Biochemist: The target is a HEAT repeat domain-containing protein from Rotaria.

Target sequence: MVTLDDGNACVRRYACEALGKITTKTATSEVINRLVSALGDDDEYIRMSACRCLGEMSEKVATSQIINQLVIALEDGHVGVREHACEALGKIGKKAATKEVINRIISALRDNHEHVKMSACRYLDKMNEKAATSDVINQLVIALEDESAGVRRYAYEALGKVGEQAASNEVIDRFLMALGHDHDDIGKYA

Starting binder: KSEFSLKVLEKLAEVFENESDIEKIAGKVFDVLVAAAKSEEELSSEDIEEIEEFAEDNFDALQ

A model of the two together, with the target as the first chain:
Amino acid sequence: MVTLDDGNACVRRYACEALGKITTKTATSEVINRLVSALGDDDEYIRMSACRCLGEMSEKVATSQIINQLVIALEDGHVGVREHACEALGKIGKKAATKEVINRIISALRDNHEHVKMSACRYLDKMNEKAATSDVINQLVIALEDESAGVRRYAYEALGKVGEQAASNEVIDRFLMALGHDHDDIGKYA
Amino acid sequence: KSEFSLKVLEKLAEVFENESDIEKIAGKVFDVLVAAAKSEEELSSEDIEEIEEFAEDNFDALQ
Repeated sequence: MVTLDDGNACVRRYACEALGKITTKTATSEVINRLVSALGDDDEYIRMSACRCLGEMSEKVATSQIINQLVIALEDGHVGVREHACEALGKIGKKAATKEVINRIISALRDNHEHVKMSACRYLDKMNEKAATSDVINQLVIALEDESAGVRRYAYEALGKVGEQAASNEVIDRFLMALGHDHDDIGKYA
Repeated sequence: KSEFSLKVLEKLAEVFENESDIEKIAGKVFDVLVAAAKSEEELSSEDIEEIEEFAEDNFDALQ
């Protein structure tokens, strides 16, 4: 979503979006190498665009080098870079479903910005059984009570996918209690 | 059409005219667009759409 008060940032955001469309169409090794370098650019819009573009290339960029760079971007100082890094890792798919990546995504569930938390939920939703750990389940249950309806909705969807693998009595009880406590907001929007 | 958008289009045209290797073209187009995105010059949304369309049409012609 474009912020309303960022006139020059809005124009630069449009230029970065054009970059993404063009680079996705011409996914050559020259462009991929430049995108990897752009993950370290001093301009946050270039870093955000690099994350997004790499995510759009999906399995073509699913190397340990690129995944490690996206993991670094999960701790970027800029919220947009963190959000796009999460999204990119989710789009890369199973090759990004390592224990190290999942542990970093758990930290993203505690981010102070709802869009990062929502992206973390979407990542976990895509990883299914690989994300079915008690730490992930516990953090998703906490997210069911988030102040953001978007976070609550995506947390509910992610738990549906990973809950089959984490059938401990304590986790099931917490999930059921959260369902009884705060699902009116999700139903109101459905 | 702003004077800056014309400069961007001219730089892109030079890339497509002076290079035949699609890998090198893609890298140079990337460099032009990154420079434009980092500049303090203004581009309207219409200018950006024109730049995007120009690059896409030329890449389609190469493929």

Structural biologist: Every structure and binding outcome here is computed rather than measured.

Biochemist: What does changing the binder's isoleucine 48 to valine do?

Structural biologist: Ile48, in helix 3, rests against target Tyr14. The variant ranks about the same, so the parent sequence stays. Valine still reaches Tyr14, suggesting the extra carbon adds little here.

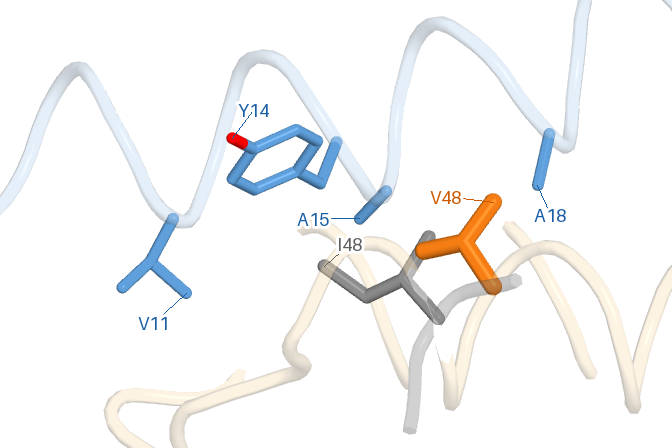
Isoleucine 48 to valine near target Tyr14, with the old side chain gray, the new one orange and target residues blue. The close-ups each come from a single predicted structure, whose polar contacts are dashed; only those that persist from model to model count as bonds in the text.

Biochemist: What about valine 29 to isoleucine, phenylalanine 30 to isoleucine and alanine 37 to isoleucine?

Structural biologist: All lie in helix 2. Phe30 nestles against target Leu19, Arg34 and Leu35, while the others only graze the target. The predicted loss is large, and no reliable complex emerges. Removing the aromatic ring may be responsible, but that substitution isn't isolated.

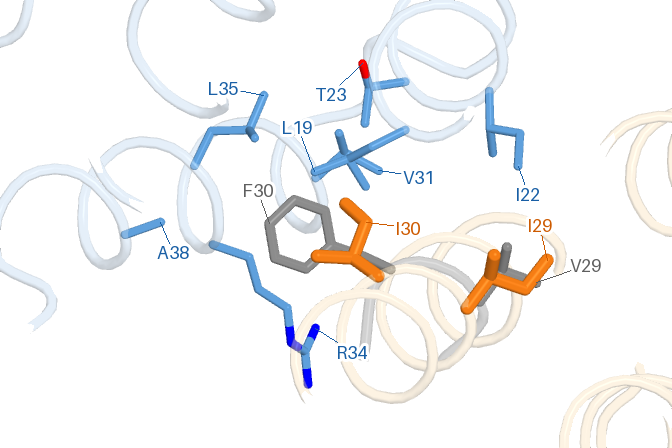
Phenylalanine 30 and valine 29 to isoleucine, near target Leu19, Ile22, Arg34 and Leu35.

Biochemist: And glutamate 23 to aspartate, alanine 37 to valine and serine 45 to glutamate?

Structural biologist: Glu23 hydrogen-bonds to target Ser29 and the Glu30 backbone. Ala37 skims target Arg12, Ala15 and Ile46, and Ser45 skims Tyr14. This variant ranks higher and becomes the parent sequence. Asp23 adds a hydrogen bond to target Thr28, though it sits near Glu30's like charge. Val37 meets target Ala15, Cys16 and Ile46, and Glu45 leans on Tyr14. Fuller packing probably helps, but the credit is shared.

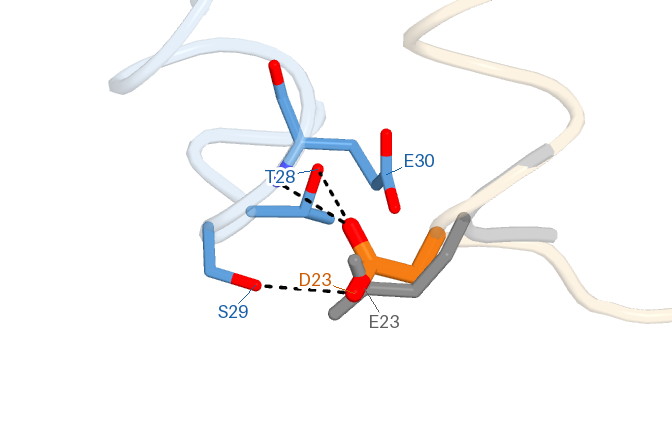
Glutamate 23 to aspartate beside target Thr28, Ser29 and Glu30.

Biochemist: What does isoleucine 48 to valine do in this background?

Structural biologist: Ile48 now touches target Tyr14 and Ala15. The predicted gain is large, and valine is carried forward. Val48 contacts Tyr14 and Ala18, while binder Val34 and Val37 reach target Leu19 and binder Leu43 reaches Ala15. Some helix 3 contacts with target Ile22 and Lys25 disappear. The smaller side chain seems to let the binder reseat, so a once neutral substitution can depend on its neighbours.

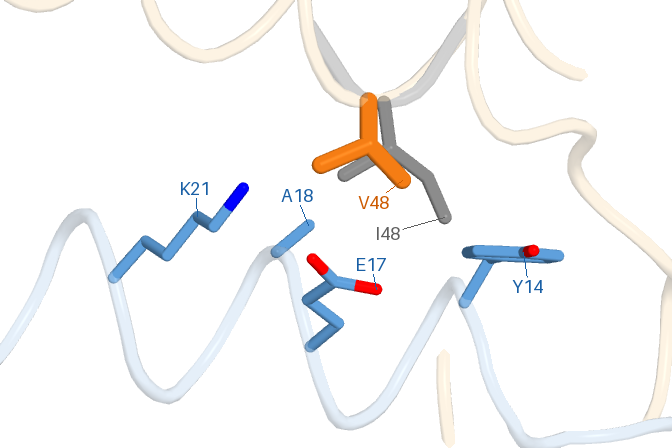
Isoleucine 48 to valine near target Tyr14 and Ala18, with the old binder laid onto the new pose.

Biochemist: How about aspartate 31 to glutamine, valine 34 to tyrosine and valine 37 to glutamate?

Structural biologist: Asp31 forms a salt bridge with target Arg34, and both valines contact target Leu19 and Ile46. The variant ranks far lower, with its placement uncertain. It removes a charge pair and puts bulk and charge into a hydrophobic patch, any of which could hurt.

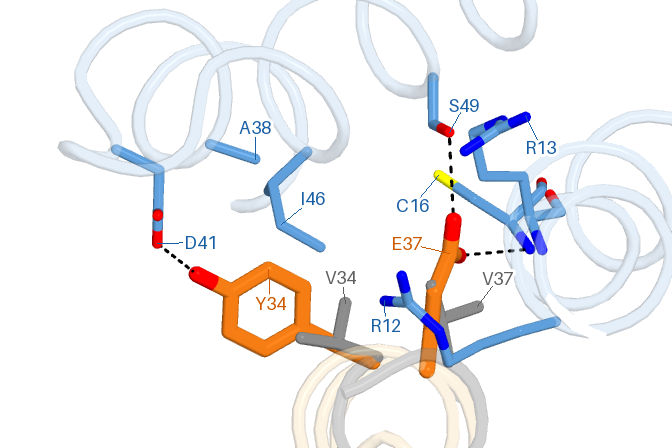
Valine 37 to glutamate and valine 34 to tyrosine, near target Arg12, Cys16 and Ile46.

Biochemist: Serine 20 to glutamate, glutamate 42 to isoleucine and valine 48 to isoleucine?

Structural biologist: Among the loop residues, Ser20 has no lasting contact and Glu42 brushes target Cys10 and Val11. Val48 sits against target Tyr14 and Ala18. Predicted affinity is much lower. Ile48 trades Ala18 for Ala15, and the Leu19 contacts that came with valine vanish. That reversal points to position 48, though the loop substitutions may contribute.

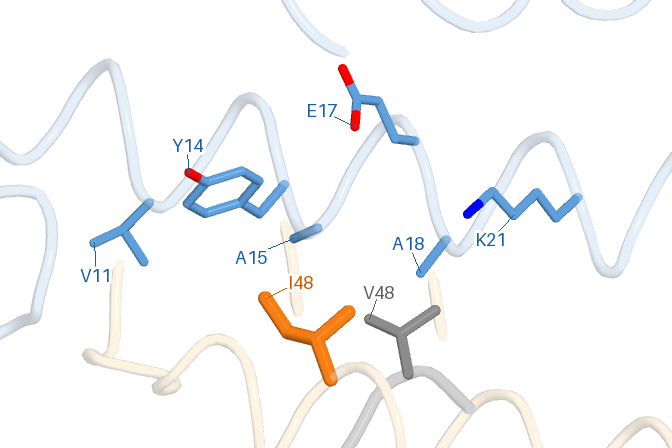
Valine 48 to isoleucine near target Tyr14, Ala15 and Ala18.

Biochemist: What happens with phenylalanine 30 to histidine, glutamate 41 to tyrosine and isoleucine 51 to tyrosine?

Structural biologist: Phe30 lies among target Leu19, Thr23, Arg34 and Leu35, while Glu41 and Ile51 are marginal. The result is a large predicted loss, without a dependable binding mode. Histidine's smaller, polar ring may suit that mostly hydrophobic site poorly.

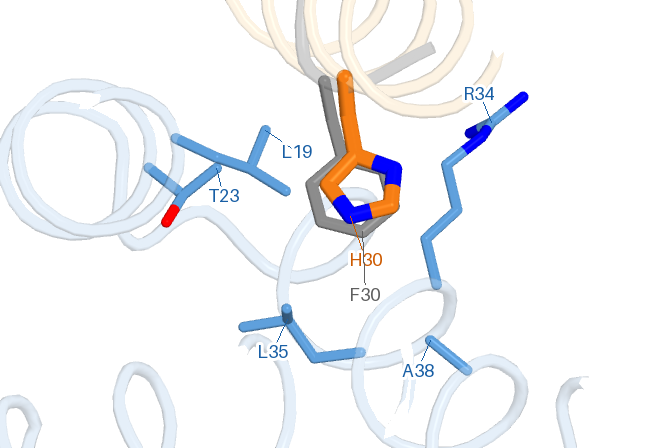
Phenylalanine 30 to histidine among target Leu19, Thr23, Arg34 and Leu35.

Biochemist: And aspartate 23 to lysine, glutamate 42 to arginine and glutamate 52 to aspartate?

Structural biologist: Asp23 and Glu42 make only glancing contact in this pose. Glu52 lies along target Lys21 and Ile22 and pairs with Lys25. This one ranks far lower. Lys23 reaches target Thr28 and Arg42 reaches Val11, but Asp52 keeps only Lys21, perhaps being too short for the salt bridge.

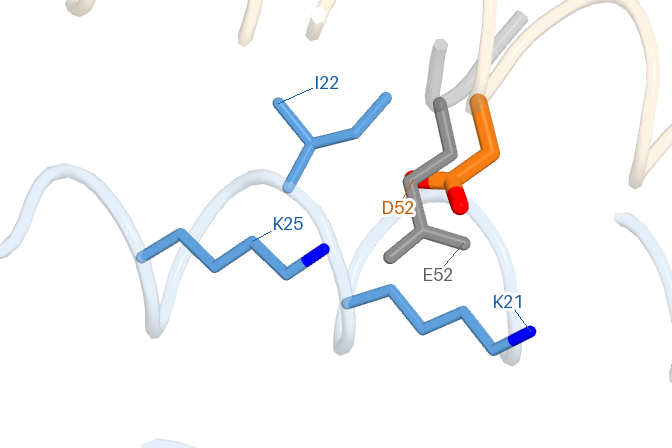
Glutamate 52 to aspartate near target Lys21, Ile22 and Lys25.

Biochemist: Alanine 26 to valine, valine 34 to isoleucine and isoleucine 51 to glutamine?

Structural biologist: Val34 touches target Leu19 and Ile46, Ala26 skims target Val31, and Ile51 skims target Ile22. Predicted affinity is far lower, and the docking is unreliable. Crowding along helix 2 is plausible, but unconfirmed.

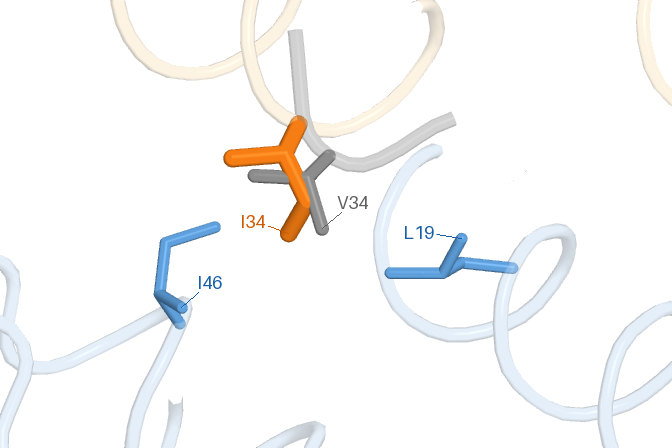
Valine 34 to isoleucine beside target Leu19 and Ile46.

Biochemist: What of alanine 36 to isoleucine, lysine 38 to proline and valine 48 to aspartate?

Structural biologist: Ala36 grazes target Ala15, Lys38 pairs with target Asp41, and Val48 meets target Tyr14 and Ala18. The predicted loss is large, with no trustworthy placement. Proline removes the charge and may disrupt the helix, while aspartate likely suits the nonpolar contact badly.

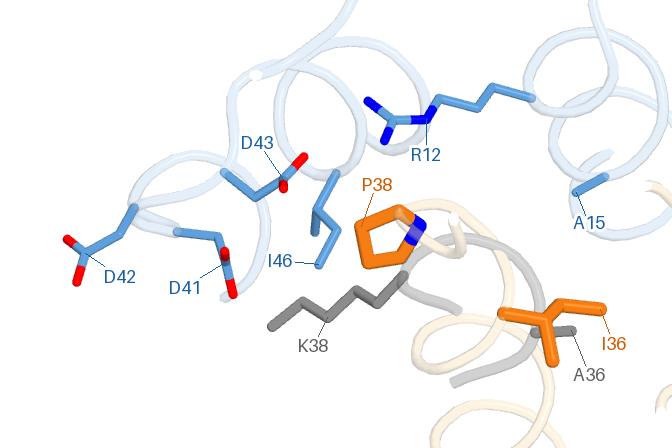
Lysine 38 to proline and alanine 36 to isoleucine, near target Ala15, Asp41 and Ile46.

Biochemist: Glutamate 40 to glycine, glutamate 42 to proline and phenylalanine 59 to leucine?

Structural biologist: Glu40 hydrogen-bonds to target Asn8 and pairs with Arg12. Glu42 is peripheral, and Phe59 rests on target Thr26. The variant ranks much lower. Leu59 keeps its contact, but Gly40 loses both polar links, and binder Leu43 leaves target Ala15. The altered loop is a likely cause.

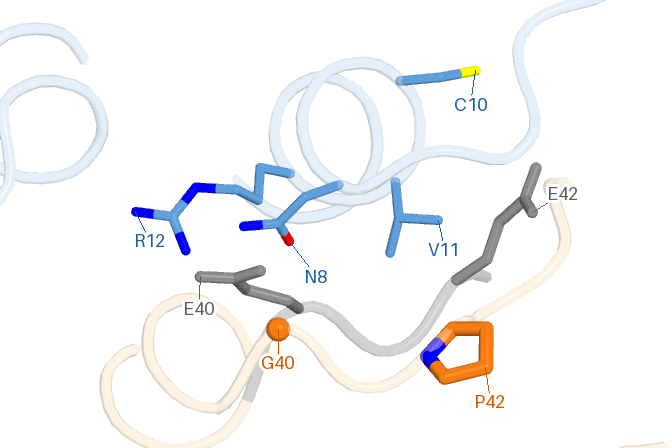
Glutamate 40 to glycine and glutamate 42 to proline, near target Asn8, Val11 and Arg12.

Biochemist: How do lysine 24 to glycine, phenylalanine 30 to tyrosine and valine 37 to glutamate fare?

Structural biologist: Lys24 hardly meets the target, Phe30 occupies its site by target Leu19, and Val37 contacts target Ala15, Cys16, Leu19 and Ile46. Together they bring a large predicted loss. Tyr30 loses target Thr23, and Glu37 loses Cys16, Leu19 and a backbone hydrogen bond to Arg12. Charge probably fits this hydrophobic patch poorly.

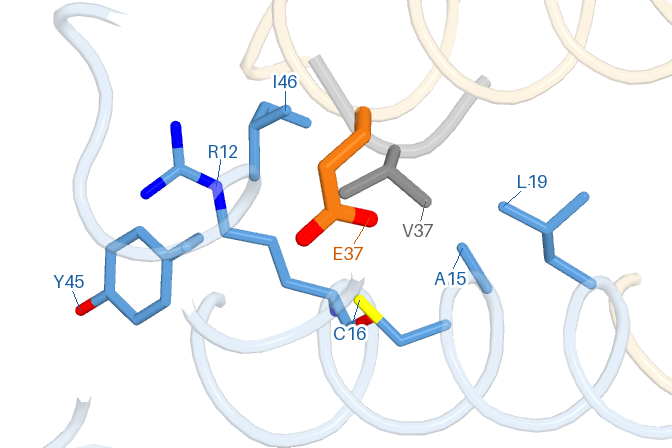
Valine 37 to glutamate among target Ala15, Cys16, Leu19 and Ile46.

Biochemist: And glycine 27 to asparagine, alanine 36 to glutamine and phenylalanine 59 to methionine?

Structural biologist: Gly27's backbone hydrogen-bonds to target Arg34, Ala36 brushes Ala15, and Phe59 touches Thr26. The variant ranks far lower and has no convincing pose. A side chain at 27 may obstruct the helix's close approach.

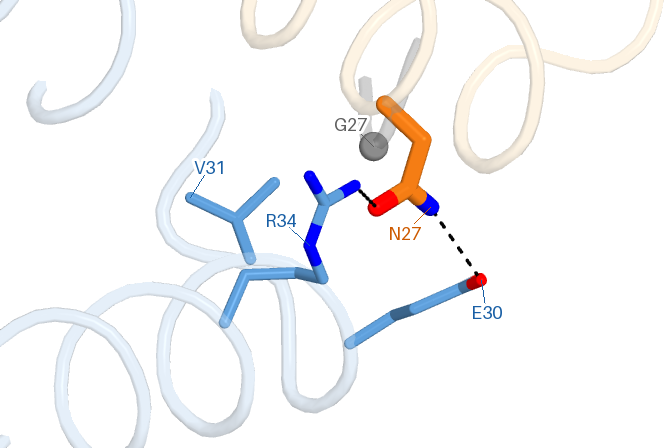
Glycine 27 to asparagine near target Glu30, Val31 and Arg34.

Biochemist: Glutamate 40 to aspartate, glutamate 45 to aspartate and glutamate 52 to serine?

Structural biologist: These glutamates engage target Arg12, Tyr14 and Lys25, respectively. Predicted affinity is much lower. Asp45 still touches Tyr14, but Asp40 and Ser52 lose their salt bridges, suggesting that reach matters as well as charge.

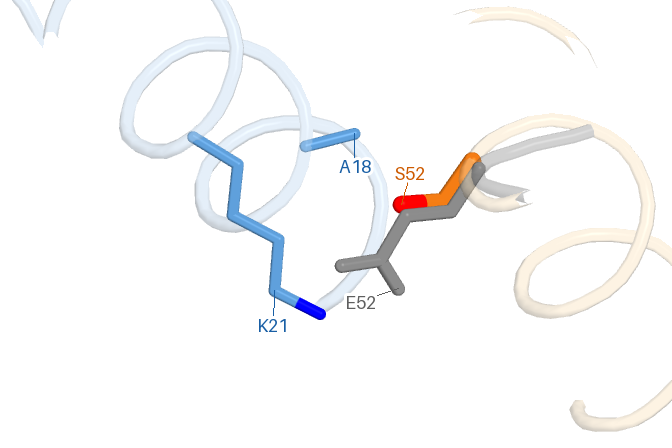
Glutamate 52 to serine near target Ala18 and Lys21, with the old binder laid onto the new pose.

Biochemist: What about glycine 27 to glutamate, phenylalanine 30 to leucine and valine 48 to tyrosine?

Structural biologist: Gly27 and Phe30 both meet target Arg34, and Val48 adjoins target Tyr14 and Ala18. The predicted loss is large, and the binder's position is unresolved. Added bulk at 27 or 48, or the missing ring at 30, could each explain it.

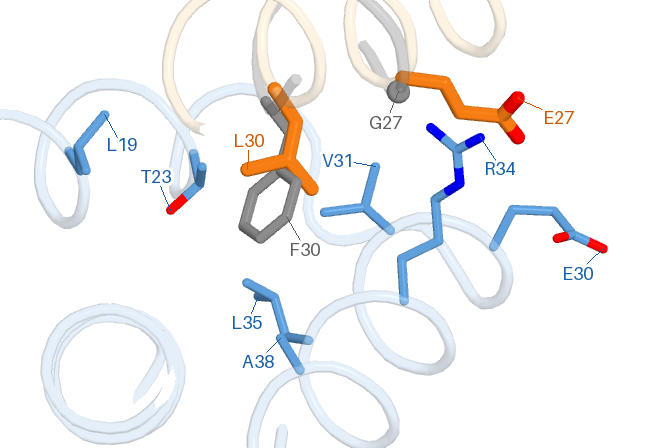
Phenylalanine 30 to leucine and glycine 27 to glutamate, near target Leu19, Val31 and Arg34.

Biochemist: Aspartate 31 to glutamine, serine 44 to leucine and glutamate 52 to glutamine?

Structural biologist: Asp31 pairs with target Arg34 and Glu52 with target Lys25, while Ser44 grazes Tyr14. This ranks far lower, with no reliable complex. Neutral glutamine cannot form those salt bridges, which may be the cost.

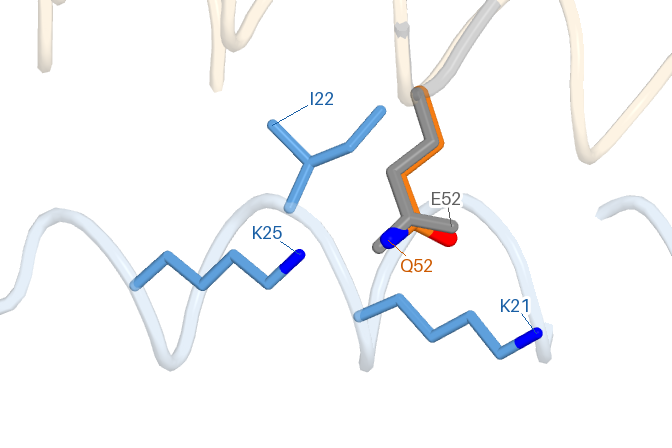
Glutamate 52 to glutamine near target Lys21, Ile22 and Lys25, with the variant laid onto the earlier pose.

Biochemist: And aspartate 23 to asparagine, lysine 38 to arginine and glutamate 56 to alanine?

Structural biologist: Asp23 skims target Thr28 and Glu30. Lys38 pairs with target Asp41 and touches Asp43 and Ile46, and Glu56 pairs with target Lys25. Predicted affinity is higher, making this the parent sequence. Asn23 settles against Thr28, Arg38 keeps the Asp41 bridge, and Ala56 loses contact. Removing a negative charge near Glu30 may help, but the contacts don't clearly explain the gain.

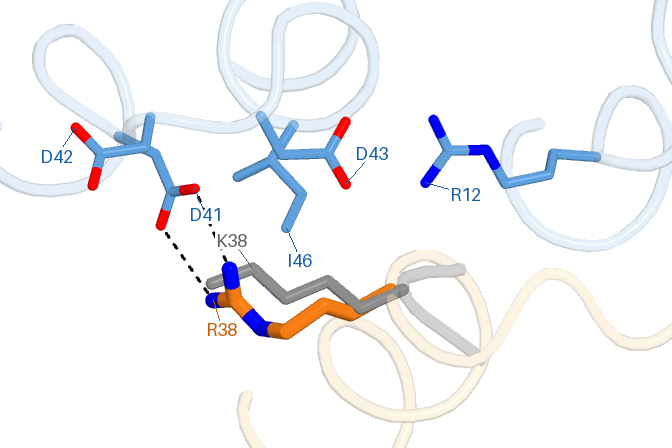
Lysine 38 to arginine near target Asp41, Asp43 and Ile46.

Biochemist: What does arginine 38 to tryptophan do?

Structural biologist: Arg38 holds the salt bridge to target Asp41. The variant ranks far lower. Trp38 spreads over target Asp41, Asp42, Asp43 and Ile46, but the bridge is gone and binder Val37 loses target Leu19. This acidic patch seems to prefer positive charge to broad contact.

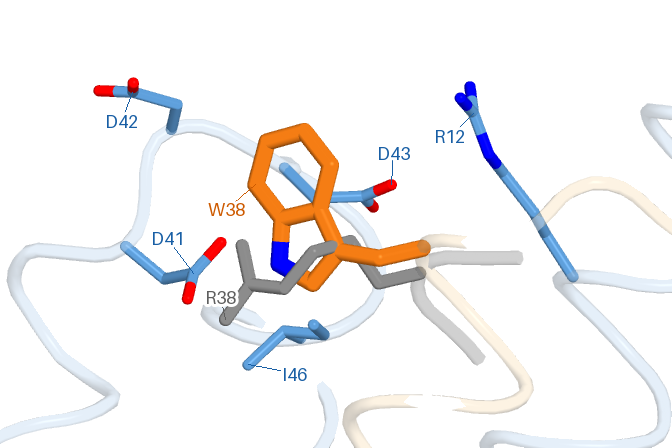
Arginine 38 to tryptophan near target Asp41, Asp42, Asp43 and Ile46.

Biochemist: Which design is best overall?

Structural biologist: It carries Asn23, Val37, Arg38, Glu45, Val48 and Ala56, and ranks far higher than the start, with a confidently predicted interface.

Final binder: KSEFSLKVLEKLAEVFENESDINKIAGKVFDVLVAAVRSEEELSEEDVEEIEEFAADNFDALQ

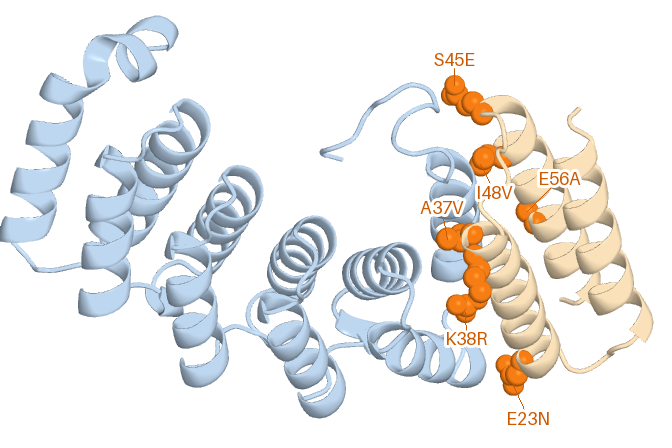
The final complex, with the target pale blue, the binder pale orange and side chains that differ from the start as orange spheres.

Biochemist: So what does this target want?

Structural biologist: The predictions favor a hydrophobic helix 2 face over target Leu19 and Ile46, with phenylalanine at binder position 30, compact valines at 34 and 37, and glycine at 27 for close approach. In that setting, valine at 48 suits target Tyr14 and Ala18 better than isoleucine. Around this core, they favor binder Asp31 facing target Arg34, arginine or lysine at 38 facing Asp41, and long glutamates at 40 and 52 facing Arg12 and Lys25.

They disfavor bulk or charge in the core and shortening or neutralizing those charged partners. Only the substitutions at 38 and 48 appear alone, so the other preferences are inferences from grouped changes.